The target is the head closure knob: MRYDKKICFVKKSSDPVYNEETGNYDEAEQHREWRSCLISDMGVEMMNFLFGTVESGAKTIALPGSVHIAYDYLEDEEGRRYKAELRQEARHDTIYQVKRLQ

The starting binder is an antibody Fv, made of heavy and light variable domains: VH: EVQLVQSGAEVKKPGESLKISCKGSGYTFTDKQIHWVRQAPGQRLEWMGSIDPEDGGTAYNQKFKDRFVFSLDTSVSTAYLQISSLKAEDTAVYYCARLENLALSYWGQGTTVTVSS VL: DIQMTQSPSSVSASVGDRVTITCSASQGIDDFLNWYQQKPGKAPKLLIYHASTLQSGVPSRFSGSGSGTDFTLTISSLQPEDFATYYCQYSDSTKRTFGGGTKLEIK

Folding the sequences together gives this model.
């Protein structure tokens, strides 16, 4: 199994802060942590289990080892964001079953 | 073959508006984000922001949040950059490019915009 | 914000020479570094992503190395068509910062 992709664990550390100098909200600080992974389309049986239907853009993300990174969402190298619906520990991998965030 | 074809050169006066088009072909247009990059004469490349044809989501470099608007017409596989209230410093070549692997893998030919009185 | 500094700003070399261009980041950026080639009047062309991965269709005389803060682009045997300006770029999902460019002139 080749971990030929990267995935980012994004954790927001605060809410957006109003900046009186600019009159705009500054974006919240983020902790971003990239990991090598394998990304594949989620299987139909898993989609039915999690969503009761086929879910467009749902993915299975496998990372080597045991991964315990805090996050609010995941982001791929295409700039697409995902919410994890299930985290599974396999013998040699950590697996996230994810769907697109809008 | 993957191509991004942009609309032709524009000559404008300060205060006017313009809309640059970027038509993608040779791939499924909704699969890849479109990014906009500016290059003023003799200057470095400058990332402006992006739009995702899958859901219309945008991200802007803070510098370009005011007068620059990204949009789409996915029925014709086209992204647009609209610039309002043009200023002389907007004189530049504007590129669209396709994001892949956190890199801009394919680029449009560029649209030269000249703003002068 | 992360600043990208390229050196030299220009370099002259002969066909067949080995040419090395450097790019430094103001803080660690792991391998989130791309290289582009731009010829006068043309759009940039992606050469390398992930610091060292060659884009499809790019000649093998181009190579990239480095991680953290210091990166290099190497052309192992300069060809006439390699006359161009080369840009490095830091790119993660939220920030994309280009270097100032290195102009490669053929003697």
């Amino acid at each position: 199994m080749r971990y030929d992709k990267k995935i980012c664990f994004v954790k927001k550390s605060s809410d957006p802060v109003y900046n009186e100098e600019t009159g705009n909200y500054d974006e919240a600080e983020q902790h971003r942590e990239w990991r090598s992974c394998l990304i594949s389309d989620m299987g139909v049986e898993m989609m039915n289990f999690l969503f009761g239907t086929v879910e467009s853009g749902a993915k299975t993300i496998a990372l080597p080892g045991s991964v315990h990174i805090a996050y609010d969402y995941l982001e791929d190298e295409e700039g697409r964001r995902y919410k994890a619906e299930l985290r599974q520990e396999a013998r040699h991998d950590t697996i996230y079953q994810v769907k697109r965030l809008q | 073959e993957v191509q991004l074809v942009q609309s032709g050169a524009e000559v404008k006066k300060p205060g006017e508006s313009l809309k640059i088009s970027c038509k993608g072909s040779g791939y499924t247009f909704t699969d890849k984000q479109i990014h906009w990059v500016r290059q003023a004469p003799g200057q470095r490349l400058e990332w402006m922001g992006s739009i995702d044809p899958e859901d219309g989501g945008t991200a802007y470099n803070q510098k370009f949040k005011d007068r620059f608007v990204f949009s789409l017409d996915t029925s014709v596989s086209t992204a647009y950059l609209q610039i309002s209230s043009l200023k002389a410093e907007d004189t530049a070549v504007y590129y669209c490019a396709r994001l892949e692997n956190l890199a801009l893998s394919y680029w449009g030919q560029g649209t030269t915009v000249t703003v002068s009185s | 914000d992360i600043q990208m500094t390229q050196s030299p700003s220009s370099v002259s070399a002969s066909v067949g020479d080995r040419v090395t261009i450097t790019c430094s980041a103001s803080q660690g950026i792991d391998d989130f570094l791309n290289w582009y080639q731009q010829k006068p009047g043309k759009a940039p062309k992606l050469l390398i992503y992930h610091a060292s991965t060659l884009q499809s269709g790019v000649p093998s005389r181009f190579s990239g190395s480095g991680s953290g803060t210091d990166f290099t682009l190497t052309i192992s045997s300069l060809q006439p068509e390699d006359f161009a300006t080369y840009y490095c770029q830091y790119s993660d999902s939220t920030k994309r910062t280009f270097g100032g460019g290195t102009k490669l002139e053929i003697k």

Residues are numbered sequentially along each chain, with no antibody numbering scheme. Binder residues are called heavy or light, and all others belong to the target. Every structure and effect on binding here is computed, a judgment of a predicted interface and not a measurement.

The site is a highly charged patch of strands and loops. At the start, the heavy chain meets the target's Glu77, Glu78, Gly79, Arg80 and Arg100, while the light chain reaches Lys6, Arg32, Glu75 and Glu77. Both chains pack against Trp34. Each variant is built on the working design, the best so far, and its mutations carry forward only if it improves on that design.

Should a variant with heavy Thr30Arg, Asp52Tyr and Asp55Leu bind worse than the starting design? Yes, it is predicted to bind worse. In CDR-H1, Thr30 makes a backbone hydrogen bond to Arg80. In CDR-H2, Asp52 forms salt bridges with Arg80 and Arg100, and Asp55 pairs with Arg100. The variant finds no reliable pose. Removing acids and adding a positive charge near target arginines is a plausible cause, though no single mutation can be blamed.

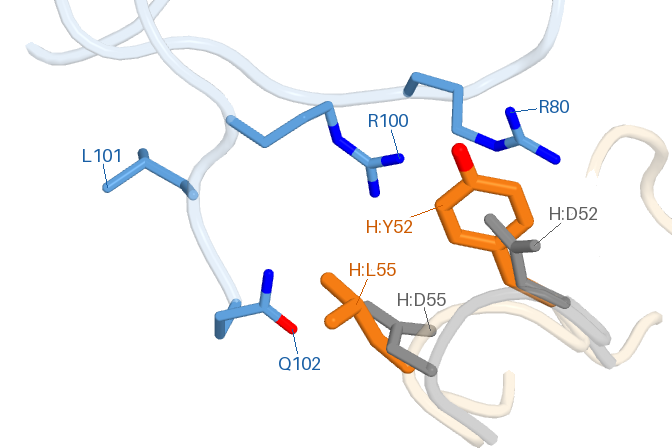
Heavy Asp52Tyr and Asp55Leu overlaid on the earlier pose near Arg80 and Arg100, with old side chains gray, new ones orange and target residues blue. Each close-up shows one of several predicted models, with close polar atoms joined by dashes; the discussion ignores those that don't recur across predictions.

Does heavy Gln33Tyr do anything to binding? Yes, the prediction is that it weakens it. This CDR-H1 glutamine lies against Gly79 and hydrogen bonds to its backbone. With tyrosine, the binder cannot be placed with confidence, perhaps because a rigid ring fits poorly so close to the target's main chain.

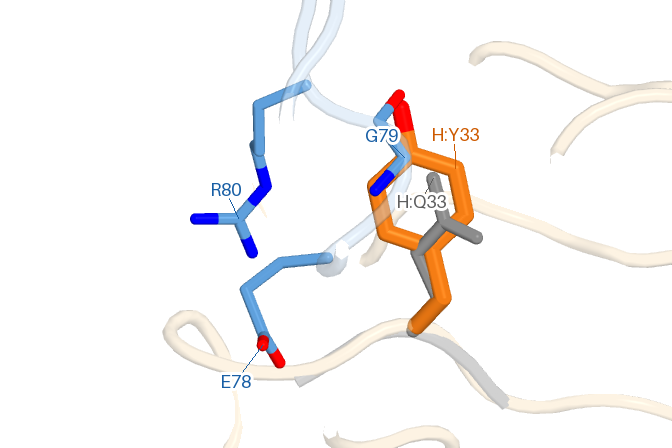
Heavy Gln33Tyr overlaid on the earlier pose, beside Glu78, Gly79 and Arg80.

Does heavy Glu54His make a weaker binder? No, a stronger one by prediction, and it joins the working design. The CDR-H2 glutamate formed salt bridges with Arg80 and Arg100, whereas histidine simply packs against Arg100. Heavy Thr30 and Asp52 lose their bonds to Arg80, and heavy Lys32 gives up its salt bridge with Glu78 and sits near Arg80. A ring can lie comfortably against arginine, but these contacts do not really explain the gain.

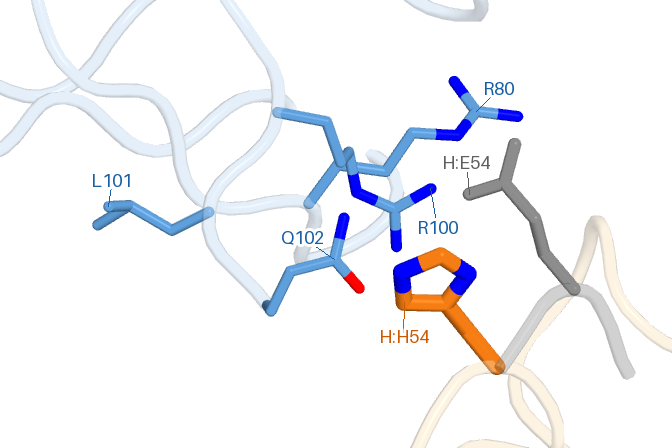
Heavy Glu54His, with the target's Arg80 and Arg100.

Would we expect heavy Leu102Ile to bind worse than the working design? Yes, far worse. This CDR-H3 leucine packs against Trp34 and Glu77, and its backbone hydrogen bonds to that of Glu77. The isoleucine variant has no convincing pose. Since the two residues are isomers, shape is the likely issue: isoleucine branches right beside the backbone, where it may disturb that close fit.

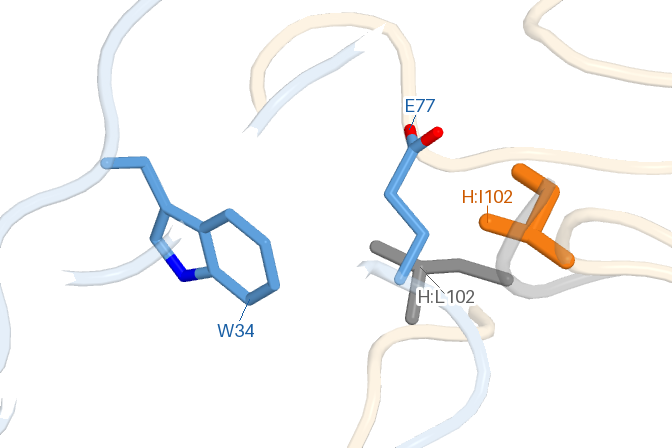
Heavy Leu102Ile, with Trp34 and Glu77.

Does light His50Gln affect binding at all? Yes, it sharply weakens predicted binding. The histidine, in CDR-L2, rests against Lys6 and hydrogen bonds to Glu77. Glutamine can also form hydrogen bonds, yet no dependable pose emerges, which suggests that the flat, rigid ring matters too.

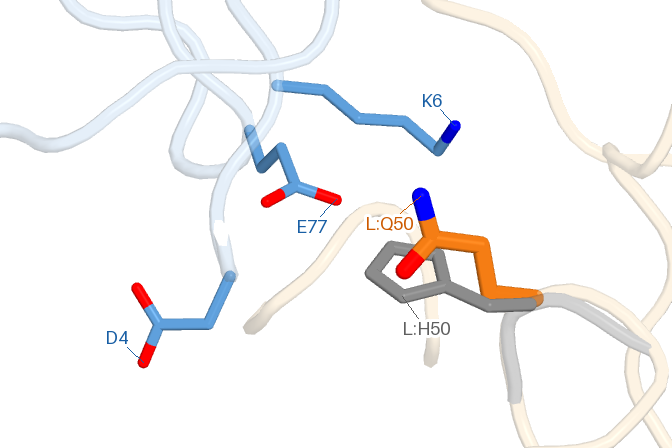
Light His50Gln overlaid on the earlier pose, near Asp4, Lys6 and Glu77.

Do heavy Asp31Glu, heavy Asn101Arg and light Phe32Leu together make a weaker binder? No, the computed binding is stronger, and all three are kept. Heavy Glu31 retains the backbone hydrogen bond to Arg80, and light Leu32 packs on Lys6 and Trp34 as phenylalanine did.

The visible change is in CDR-H3, where Asn101 offered only a backbone hydrogen bond to Glu78. Arg101 keeps it, packs against Lys5 and Glu77, forms a salt bridge with Glu77 and hydrogen bonds to the backbone of Asp4. Elsewhere, heavy Lys32 regains Glu78, light Asp92 bonds to Arg32 and Trp34, and light Ser93 slips off Trp34. A long, positive side chain suits this acidic spot, but the credit belongs to the set.

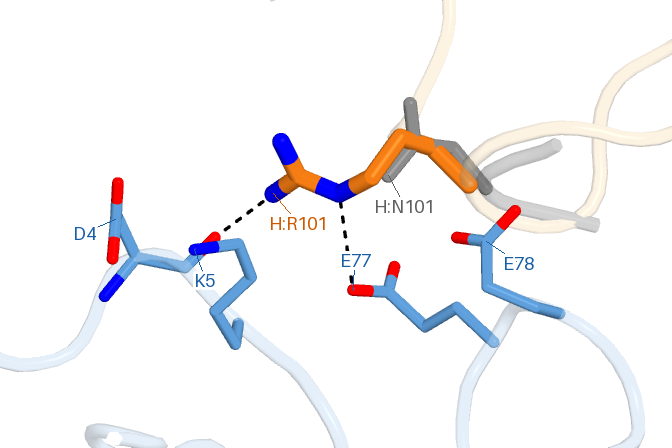
Heavy Asn101Arg among Asp4, Lys5, Glu77 and Glu78.

Should heavy Lys32Phe bind worse than the working design? No, it is predicted to bind better, so it is carried forward. The CDR-H1 lysine had a salt bridge with Glu78 but also sat near the like charge of Arg80. Phenylalanine packs against Glu78 without that repulsion. Between opposite charges, a neutral surface may be worth more than an ion pair.

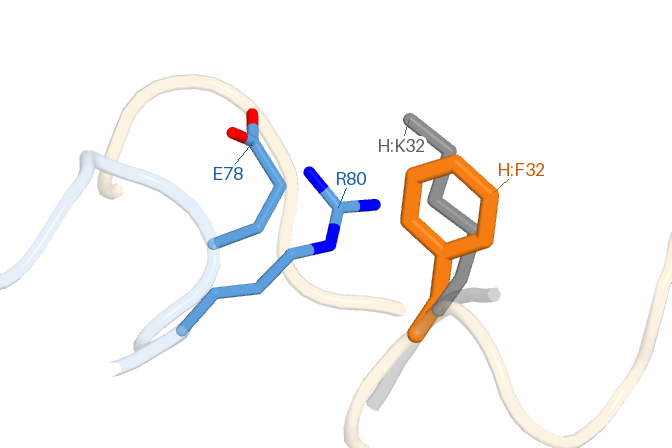
Heavy Lys32Phe, with Glu78 and Arg80.

Does heavy Leu102Arg change binding? Yes, it weakens it in the prediction. Arginine preserves leucine's packing and backbone bond and adds a salt bridge with Glu77, but it brings positive charge close to Lys6. Meanwhile, heavy Arg101 loses its bonds to Glu77 and Asp4, and light Leu32 leaves Lys6. The neighboring arginines seem to compete for one acid.

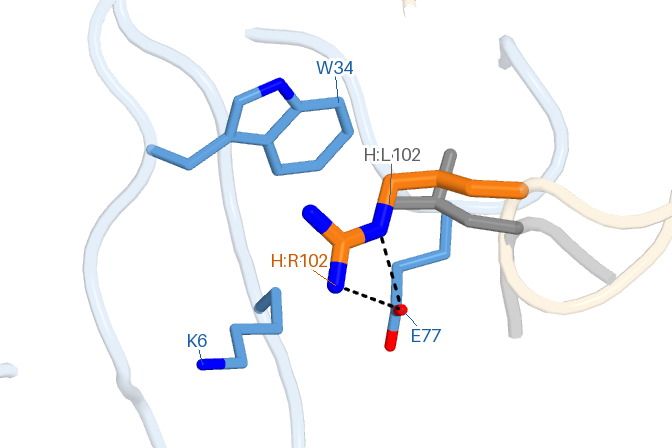
Heavy Leu102Arg, with Lys6, Trp34 and Glu77.

Does light Asp30Glu make a weaker binder? No, predicted binding is essentially unchanged, and aspartate stays. This CDR-L1 residue has no steady contact with the target, and the longer glutamate only grazes Trp34.

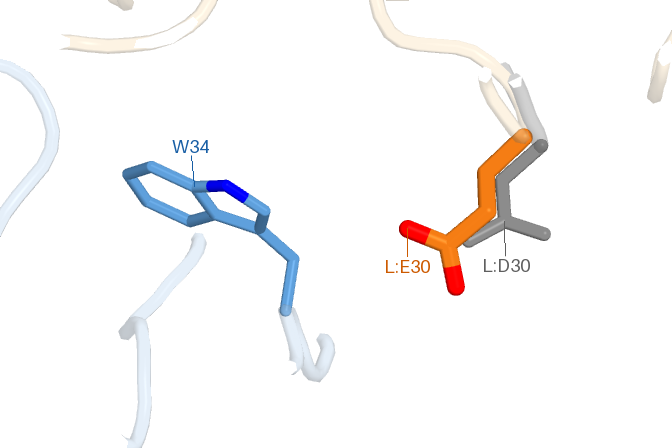
Light Asp30Glu near Trp34.

Is a variant with heavy Gln33Phe, His54Ala and Leu102Thr expected to bind worse? Yes, much worse. Gln33 by now only brushes Glu78 and Gly79, and phenylalanine there packs against Glu78 and Arg80, with a backbone bond to Glu78. However, Ala54 loses Arg100, and Thr102 loses Trp34 and the backbone bond to Glu77.

The binder shifts, with heavy Phe32 leaving Glu78 and heavy Arg101 trading Glu77 and Glu78 for a salt bridge with Asp4. New bonds from heavy His35 to Glu78 and heavy Asp52 to Arg100 evidently do not compensate. Threonine branches early, like isoleucine, though its share of the loss is unknown.

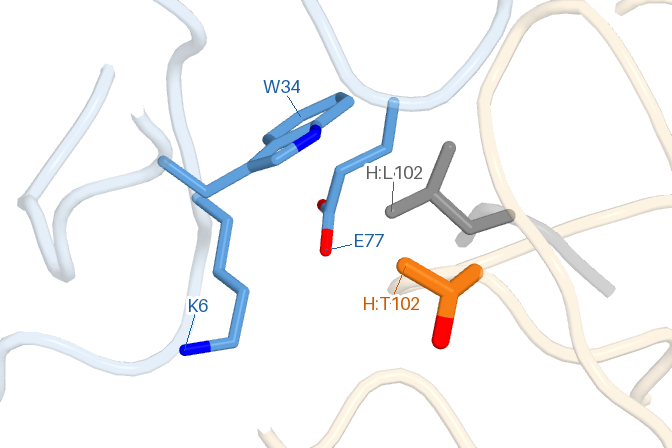
Heavy Leu102Thr, with Lys6, Trp34 and Glu77.

Does heavy Thr58His do anything to binding? Not really: it is computed to be about neutral, and threonine remains. At this edge of CDR-H2, threonine makes glancing contact with Glu27 and histidine finds no consistent partner, so little is at stake.

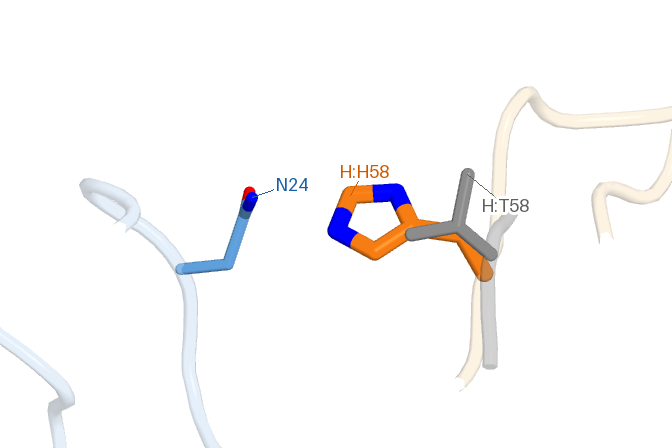
Heavy Thr58His, with the target's Asn24.

Do heavy Glu31Asp, light Asp31Asn and light Asp92Tyr weaken the binder? Yes, greatly, according to the prediction. Heavy Asp31 keeps the backbone bond to Arg80. In CDR-L1, Asn31 reduces a salt bridge with Lys6 to a hydrogen bond. In CDR-L3, Tyr92 still packs on Trp34 and bonds to it through the backbone, but the salt bridge with Arg32 is gone.

The pose moves, light Ser93 loses Arg32, and heavy Arg101 loses its bonds to Asp4 and Glu77. Neutralizing acids that face basic residues is a likely cause, though their effects cannot be separated here.

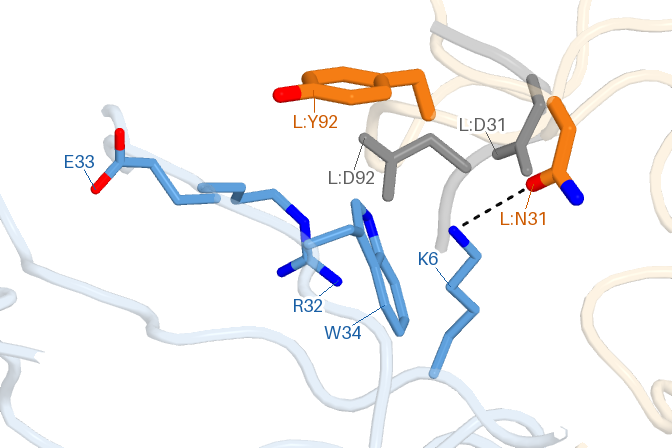
Light Asp92Tyr and Asp31Asn, with Lys6, Arg32 and Trp34.

Should heavy Leu99Pro, heavy Leu102Phe and light Ser93Asp together bind worse than the working design? Yes, the predicted drop is large, and the pose becomes too uncertain to read. Beforehand, Leu99 packs on Glu78, Leu102 on Trp34 and Glu77, and Ser93 hydrogen bonds to Arg32 and Glu75. Proline could distort CDR-H3, phenylalanine could crowd Trp34, and aspartate could repel Glu75. Any of these might contribute.

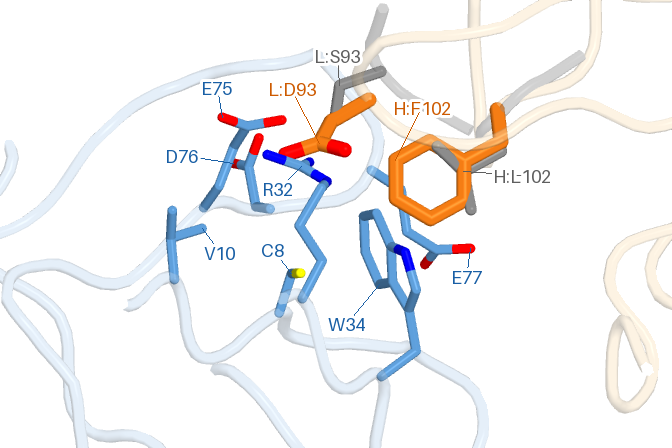
Light Ser93Asp and heavy Leu102Phe overlaid on the earlier pose, near Arg32, Trp34, Glu75 and Glu77.

Does light His50Tyr matter to binding? Yes, modelled binding weakens. Tyrosine keeps histidine's packing on Lys6 and its hydrogen bond to Glu77, but heavy Arg101 loses its bonds to Asp4 and Glu77. Taken with the glutamine result, this suggests that a ring helps here, and that a compact one leaves room for the arginine.

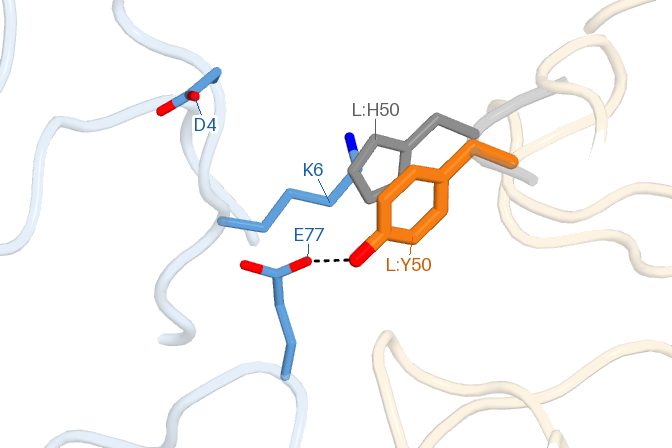
Light His50Tyr, with Asp4, Lys6 and Glu77.

Does light Asp92Leu make a weaker binder? Yes, it is predicted to be weaker. Aspartate forms a salt bridge with Arg32 and both packs against and hydrogen bonds to Trp34. Leucine is similar in shape, yet hardly reaches Trp34 and has no charge to offer Arg32. The carboxylate appears to be what counts.

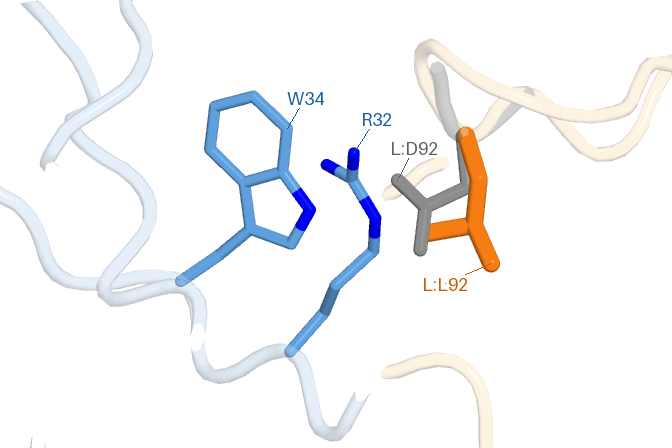
Light Asp92Leu, with Arg32 and Trp34.

Should heavy Glu31Asp, on its own, bind worse? No, the prediction is about the same, so glutamate stays. Either acid bonds to Arg80 through its backbone, which would explain why length hardly matters. This swap probably played little part in the two combinations that changed this position.

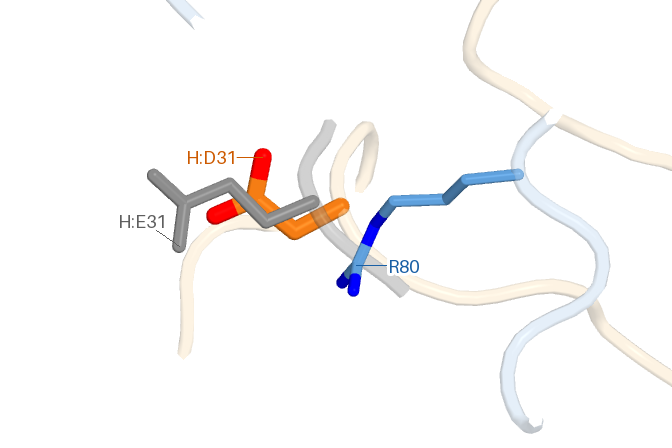
Heavy Glu31Asp beside Arg80.

Does heavy Gln33Glu have any effect on binding? Yes, it lowers the predicted strength. Both side chains only skim Glu78 and Gly79, so the contacts show no clear cause. A negative charge next to Glu78 may be the cost.

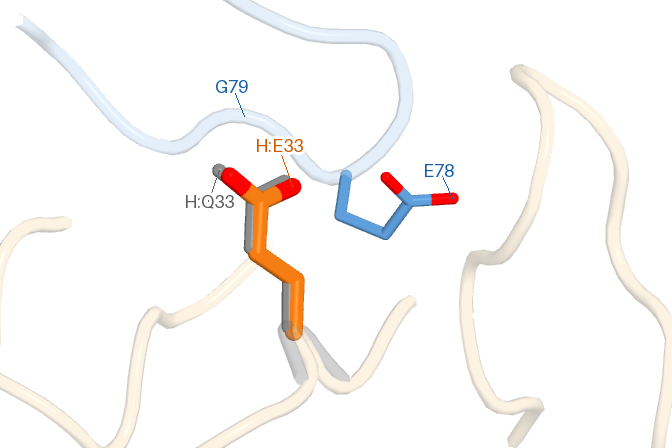
Heavy Gln33Glu, with Glu78 and Gly79.

The best design overall carries heavy Asp31Glu, Lys32Phe, Glu54His and Asn101Arg, plus light Phe32Leu. It is predicted to bind far better than the start, with moderate confidence in the interface: VH: EVQLVQSGAEVKKPGESLKISCKGSGYTFTEFQIHWVRQAPGQRLEWMGSIDPHDGGTAYNQKFKDRFVFSLDTSVSTAYLQISSLKAEDTAVYYCARLERLALSYWGQGTTVTVSS VL: DIQMTQSPSSVSASVGDRVTITCSASQGIDDLLNWYQQKPGKAPKLLIYHASTLQSGVPSRFSGSGSGTDFTLTISSLQPEDFATYYCQYSDSTKRTFGGGTKLEIK

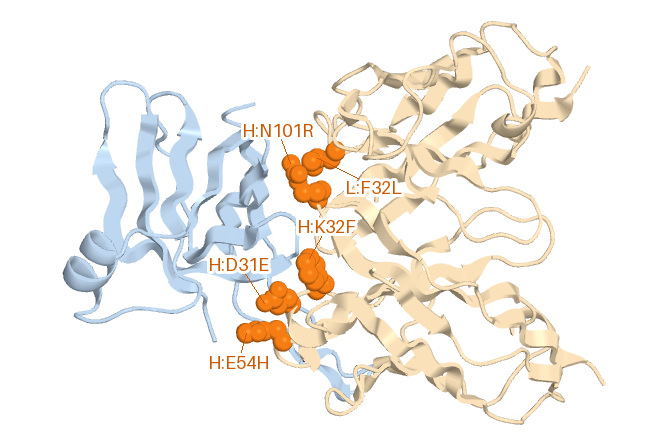
The final complex, with the target pale blue, the binder pale orange and the side chains that differ from the start as orange spheres.

The predictions favor a binder centered on the target's Trp34, Glu77 and Glu78. Heavy 102 does best as leucine, packing against Trp34 with its backbone bonded to Glu77. The favored arrangement also has arginine at heavy 101 reaching Glu77 and Asp4, leucine at heavy 99 against Glu78, and compact histidine at light 50 between Lys6 and Glu77. Neutral rings do well at heavy 32, on Glu78, and at heavy 54, on Arg100.

On the light chain, the predictions favor aspartate at 92 for Arg32 and Trp34. The best design also keeps aspartate at light 31 for Lys6, leucine at light 32 against Lys6 and Trp34, and serine at light 93 for Arg32 and Glu75, though these were only changed in combinations. Heavy 31, heavy 58 and light 30 tolerate the swaps tried.

The changes to avoid are early branching or positive charge at heavy 102, a large ring or an acid at heavy 33, glutamine or tyrosine at light 50, and loss of the light chain's acid at Arg32. On a surface with such mixed charges, a salt bridge is best judged by its neighbors, since adding one can lower predicted binding and giving one up can raise it.